Q: The target is an MPN domain-containing protein from Deinococcus: MILRIPEVLWKELWSHAFRDAPRECVGLLAGNGNLVQAVYPLINVAHDPTRQYFADPQRLVRAMKVMQSEGMELLGIYHSHPNGPSVPSMTDVRNAEYDVPYLILNLRDAEVGAYLLPSKEQVDVQVA

The starting binder is a nanobody, numbered sequentially rather than by an antibody scheme: QVQLQESGGGLVQAGGSLRLSCAASGNIFSIFINGWYRQAPGKERELVASITDDGSTNYADSVKGRFTISRDNAKNTVYLQMNSLKPEDTAVYYCAALSPDPDDTTRRRVKAKFYWGQGTQVTVSS

Structure prediction before any mutation:
Amino acid sequence: MILRIPEVLWKELWSHAFRDAPRECVGLLAGNGNLVQAVYPLINVAHDPTRQYFADPQRLVRAMKVMQSEGMELLGIYHSHPNGPSVPSMTDVRNAEYDVPYLILNLRDAEVGAYLLPSKEQVDVQVA
Amino acid sequence: QVQLQESGGGLVQAGGSLRLSCAASGNIFSIFINGWYRQAPGKERELVASITDDGSTNYADSVKGRFTISRDNAKNTVYLQMNSLKPEDTAVYYCAALSPDPDDTTRRRVKAKFYWGQGTQVTVSS
């Protein structure tokens, strides 16, 4: 599986992650097939947002509705690790609810890893 | 190839101020995020402040209200104004720039590219 992200949206992911640091950011990737066409930044309302993420449910529902109205589907979920690493934590694995790639932006090393959860199978990402 | 050069570090009394500068040269058009990091002896490097293309800024909690990041695009220079300095702010400060680096279609590990300055020492005495 290869997830394709246009460079302009790729830059938006990093900008969101740096804006929220040292808090973890969270958001959605939407599009059709394997091509991301939109980024939906969400708000992290976790109790310990420097170490965890939990998307605000009202923002999540609103984003899903807009996505559907624009003829798009959920293609991925992203969050950041301000201090690394680029791999999912045990908490990330336990809390994964969607059958799409989970992208982890490692701000310390400027790397992105993408995984199916809970298996941790790595997903290929291409920036175009 | 981006080169970054810090200046403005030094020794200052607690409660004092310093202004760090980071001049950028080379292929600077690809930079879309600038930041300041610091590393105290025996500690990991941590992000202190960042500024994006649209001018949005962010700060570590430990420096909020005391430090200000800014950018002068005409001079290709990023600043960190540090006020109300504390001994715990003592560290080597590094400027950083982030640019796209999608260079490996075969590895599937997607990277942005950090460019780093050589660092400038800030020492805050009590």

Where do they meet?

A: The binder covers a target helix bearing W10, K11, W14, S15, F18 and R19, and its CDR3 runs beside the target strand around A110 to V112. All structures and outcomes here come from computation, not measurement. Each step mutates the reference, meaning the best design so far.

Q: Binder L98, in CDR3, rests against target W14 and F18. How does predicted binding shift, if at all, with L98→R?

A: Sharply downward, with no reliable placement of the binder. A charged side chain probably suits this aromatic patch poorly.

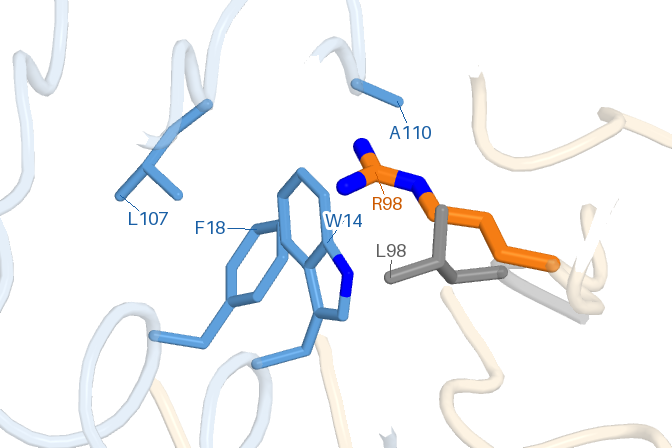
L98→R near target W14 and F18, with the old side chain gray, the new one orange and target residues blue. Here and below, any dashes link polar atoms that lie close in one sampled model; a bond that most other predictions lack is treated as absent in the text.

Q: In CDR2, N58 touches target R19 and hydrogen-bonds to the backbone of F18 and A21. In CDR3, K111 forms a salt bridge with target E111. Do N58→F and K111→M together bring stronger predicted binding?

A: No, it weakens greatly, and the complex becomes uncertain. Crowding by the ring or loss of the charge pair could be responsible.

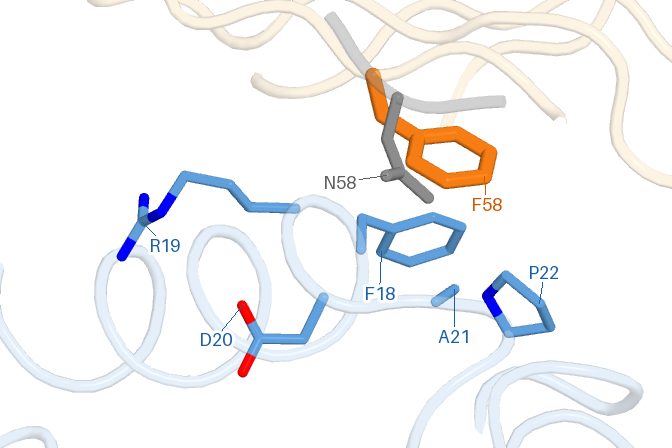
N58→F near target F18, R19 and A21.

Q: CDR3's T106 has no consistent contact with the target. Statement: T106→V would impair predicted recognition. True?

A: Not true; it improves greatly, and this becomes the reference. V106 meets target I2, D124 and Q126, while binder D104 and R109 gain hydrogen bonds to target Q126 and Y115. Replacing a hydroxyl with a methyl may help the loop settle against the target's strands.

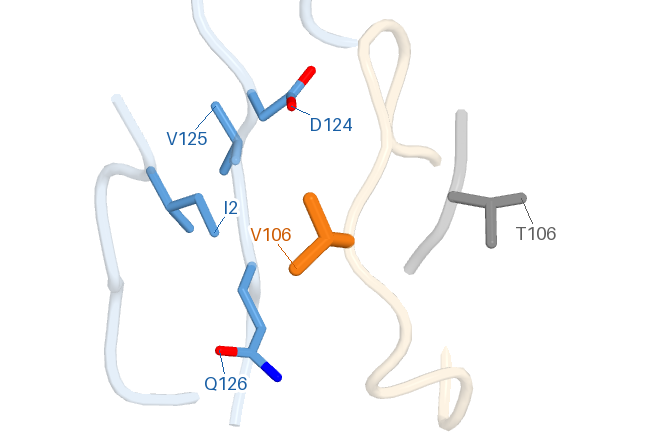
T106→V near target I2, D124 and Q126, with the old binder laid onto the new pose.

Q: P100 in CDR3 lies against target E7 and K11. Is P100→L predicted to be better, worse or a tie?

A: Much worse. Leucine touches the same residues, but binder D104, R108 and R109 lose polar links to target Q126, D124 and Y115. Proline's rigidity probably holds the loop in shape.

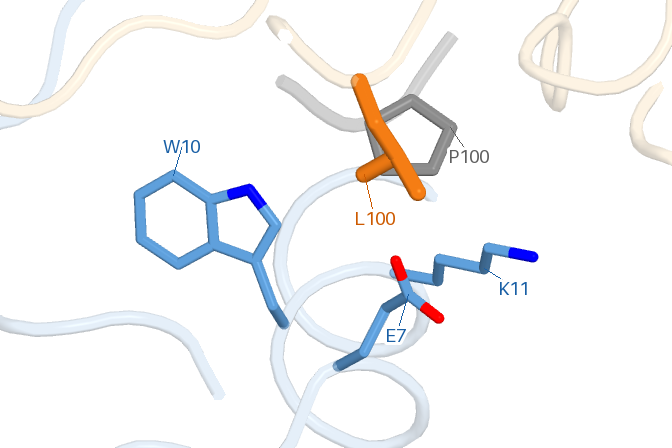
P100→L near target E7, W10 and K11.

Q: F32 in CDR1 sits against target K11 and W14, and CDR3's R107 pairs backbones with target V125. Which is expected to bind more tightly, the reference or a variant with F32→R and R107→G?

A: The reference, by far; the variant has no dependable pose. Arginine puts positive charge beside target K11, and glycine may loosen the loop, but their effects cannot be separated.

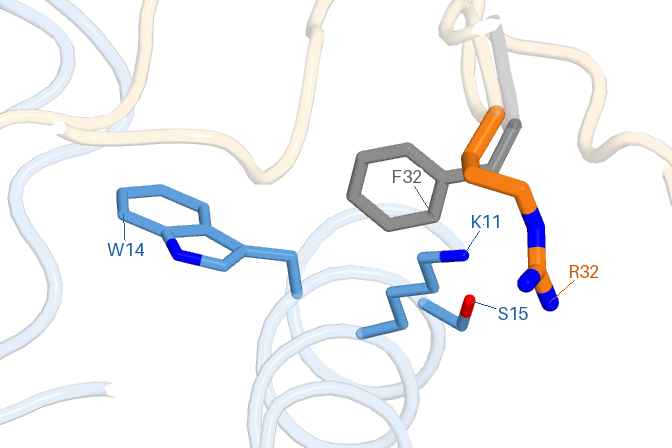
F32→R near target K11, W14 and S15.

Q: Does F32→W alone, at that same K11 and W14 contact, make a weaker binder in the predictions?

A: Yes, weaker. Tryptophan keeps target K11 but loses W14, and binder R109 loses its salt bridge to target E111. The larger ring may not fit where phenylalanine does.

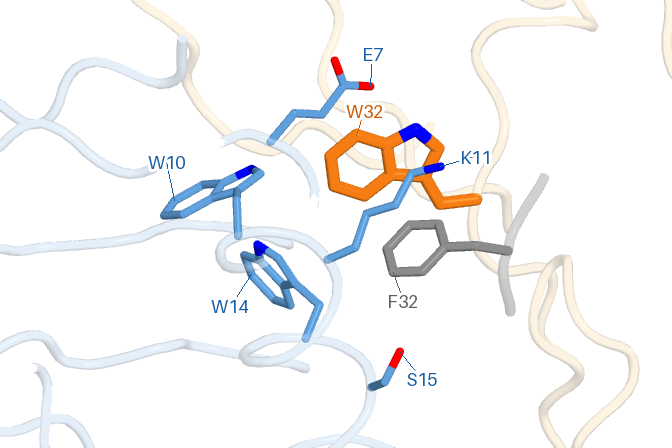
F32→W near target K11, W14 and S15.

Q: How does predicted binding shift with F32→I, a smaller side chain facing those two residues?

A: Downward. Isoleucine also keeps only target K11, and CDR3 gains some contacts while losing others. With both larger and smaller replacements losing W14, phenylalanine's shape seems to matter.

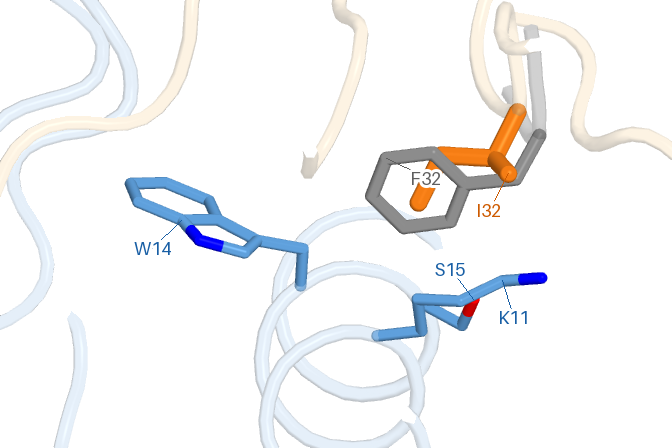
F32→I near target K11, W14 and S15.

Q: N58 now hydrogen-bonds to the backbone of target F18, R19 and A21, while CDR3's D103 only grazes target V127. Do N58→L and D103→E strengthen predicted binding?

A: No, it falls steeply, leaving no trustworthy pose. Leucine may be awkward against that polar backbone, though the longer acid at 103 could contribute.

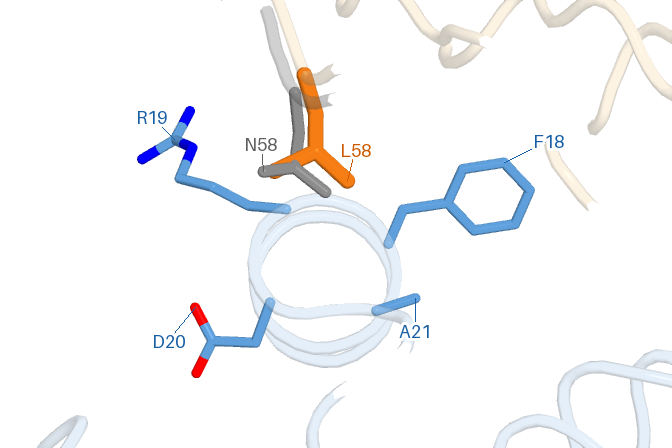
N58→L near target F18, R19 and A21.

Q: T52 in CDR2 contacts target S15. Statement: T52→V would impair predicted recognition. True?

A: Not true; it improves, and V52 joins the reference. Valine keeps the S15 contact, and binder N58 now also leans on target A21. Yet several CDR3 contacts disappear and binder D101 nears the like-charged target E7, so the contacts don't readily explain the gain.

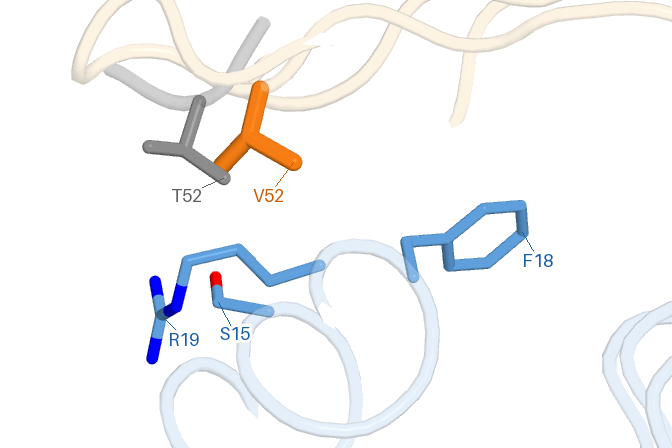
T52→V near target S15, F18 and R19.

Q: CDR2's D54 forms a salt bridge with target R19, and F32 still meets K11 and W14. Is D54→Q with F32→N predicted to be better, worse or a tie?

A: Far worse. N32 only brushes target K11, Q54 finds no lasting partner, and binder V52 moves from target S15 to F18 and R19. Losing the aromatic contact and the charge pair may both hurt.

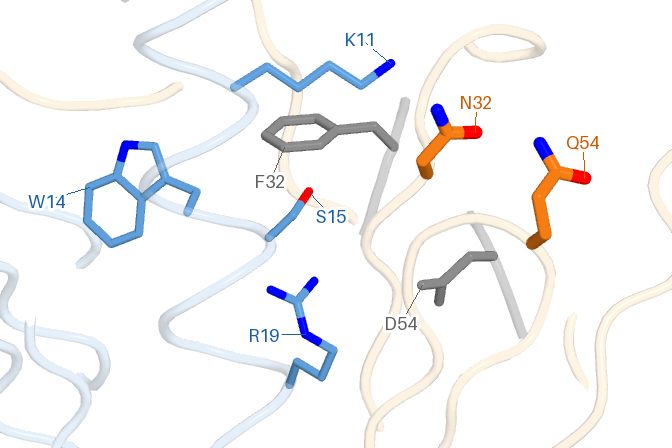
F32→N and D54→Q near target K11, W14 and R19.

Q: F32 and L98 both touch target W14, with F32 also reaching K11 and L98 reaching F18. Which is expected to bind more tightly, the reference or a variant with F32→I and L98→A?

A: The reference, by a wide margin; the variant cannot be placed with confidence. F32→I was already unfavorable, and alanine probably strips more cover from W14.

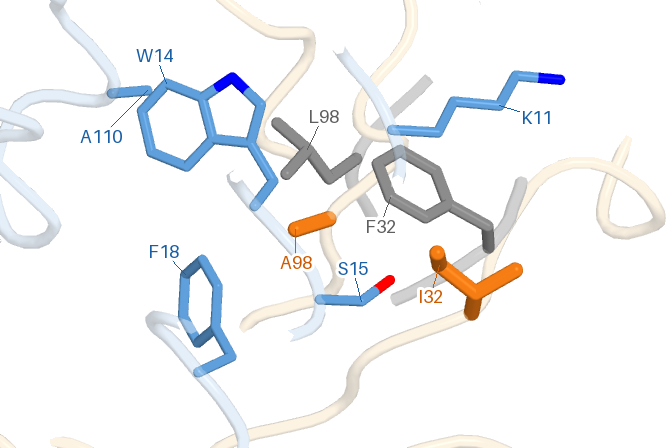
F32→I and L98→A near target K11, W14 and F18.

Q: Does D54→W, replacing the acid paired with target R19, make a weaker binder in the predictions?

A: Yes, much weaker. Tryptophan makes no stable contact, and the binder loses its touches on target A21 and E7, though its R108 regains a salt bridge to target D124. This lone mutation suggests that the acid facing R19 matters.

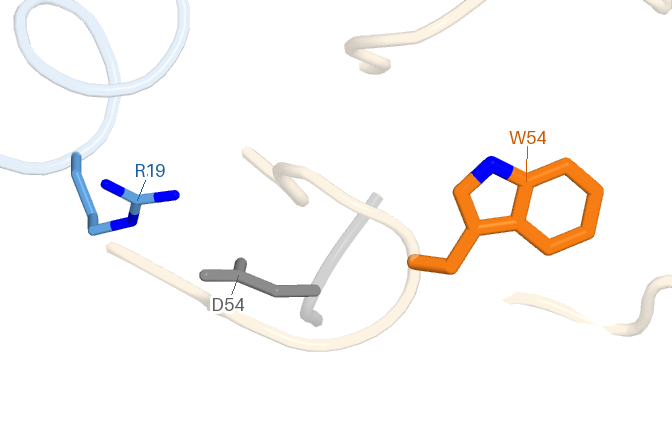
D54→W near target R19.

Q: In CDR3, A112 touches target W14 and pairs backbones with A110, while F114 lies against target D109 and A110. How does predicted binding shift with A112→V and F114→W?

A: Far downward. V112 touches target W10 but loses W14 and the backbone pairing. W114 reaches target W14 and F18 and hydrogen-bonds to A110's backbone. Despite these new contacts, the added bulk may pry the paired strands apart.

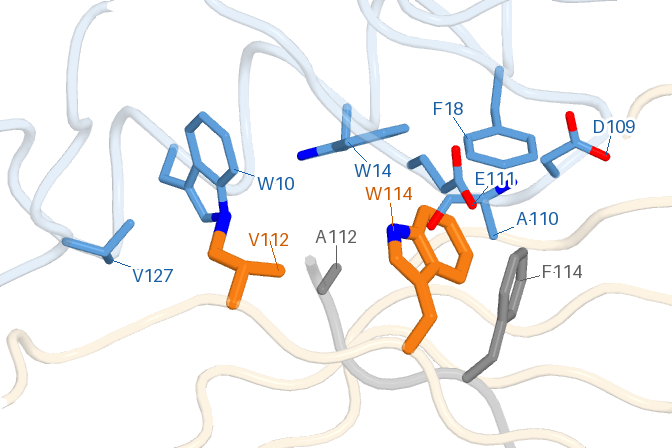
A112→V and F114→W near target W10, W14, F18 and A110.

Q: CDR3's V110 touches target W10 and V125 and pairs backbones with V112. F114 again starts against target D109 and A110. Do V110→I and F114→M bring stronger predicted binding?

A: Yes, and both enter the reference. I110 keeps valine's contacts and adds target V127, while M114 touches only A110. The extra carbon at 110 may fill the hydrophobic patch better, though neither mutation is tested alone.

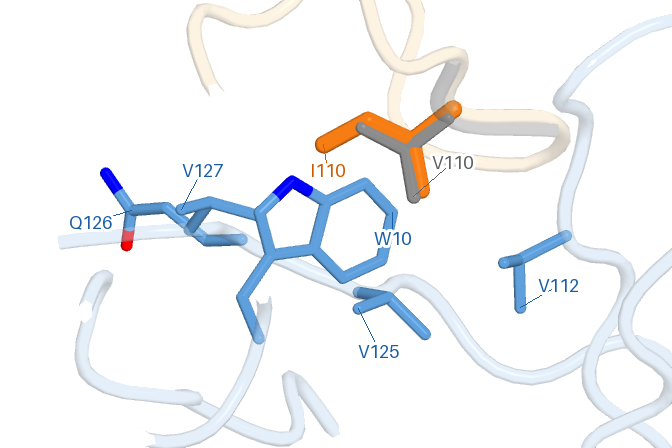
V110→I near target W10, V125 and V127.

Q: In CDR2, S56 touches target R19. N58 touches target R19 and A21 and hydrogen-bonds to the backbone of F18 and R19. Statement: S56→Y with N58→A would impair predicted recognition. True?

A: Not true; it improves, and both are kept. Y56 and A58 each contact target R19, so asparagine's hydrogen bonds are dispensable in this combination. Tyrosine may give arginine a broad surface to lie on, and alanine may fit where phenylalanine and leucine were awkward, but the credit is not separable.

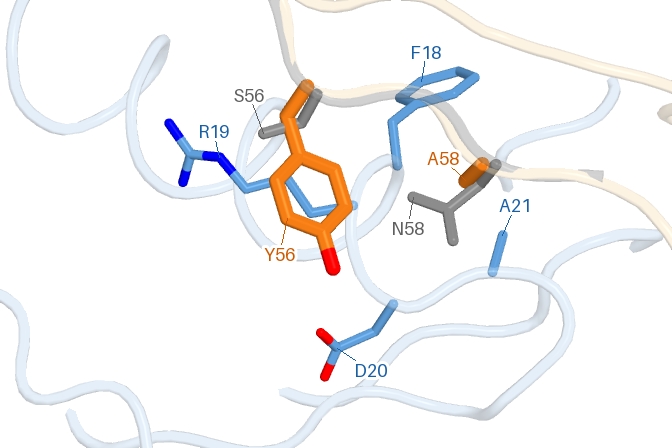
S56→Y and N58→A near target F18, R19 and A21.

Q: Which design is best overall?

A: The one carrying T52→V, S56→Y, N58→A, T106→V, V110→I and F114→M, predicted to bind far better than the start, with a confidently modelled interface: QVQLQESGGGLVQAGGSLRLSCAASGNIFSIFINGWYRQAPGKERELVASIVDDGYTAYADSVKGRFTISRDNAKNTVYLQMNSLKPEDTAVYYCAALSPDPDDTVRRRIKAKMYWGQGTQVTVSS

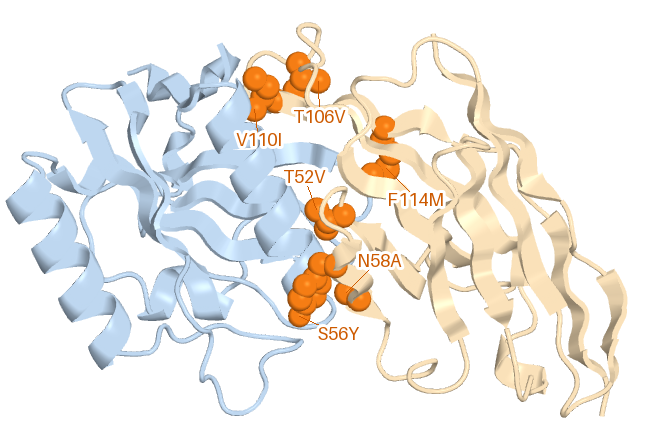
The whole final complex, with the target pale blue, the binder pale orange and side chains that differ from the start as orange spheres.

Q: What does this target want from a binder?

A: The predictions favor nonpolar cover for target W14 and F18, supplied by binder F32, I33, L98 and S50's neighbor in space at the interface, L47. At target R19, they favor an acid at binder 54, with tyrosine at 56 and alanine at 58 as a pair.

In CDR3, they favor proline at 100 and backbone pairing from binder 110 and 112 to target V112 and A110. Isoleucine at 110, tried with methionine at 114, suits the target's W10, V125 and V127 patch. Valine is preferred to threonine at binder 52 and 106, although neither keeps a steady contact in the final model.

They disfavor charge at binder 98, replacing F32 or P100, and removing the acid at 54. On the weaker evidence of paired mutations, they also disfavor large hydrophobic side chains at 58 and added bulk at 112 and 114 together.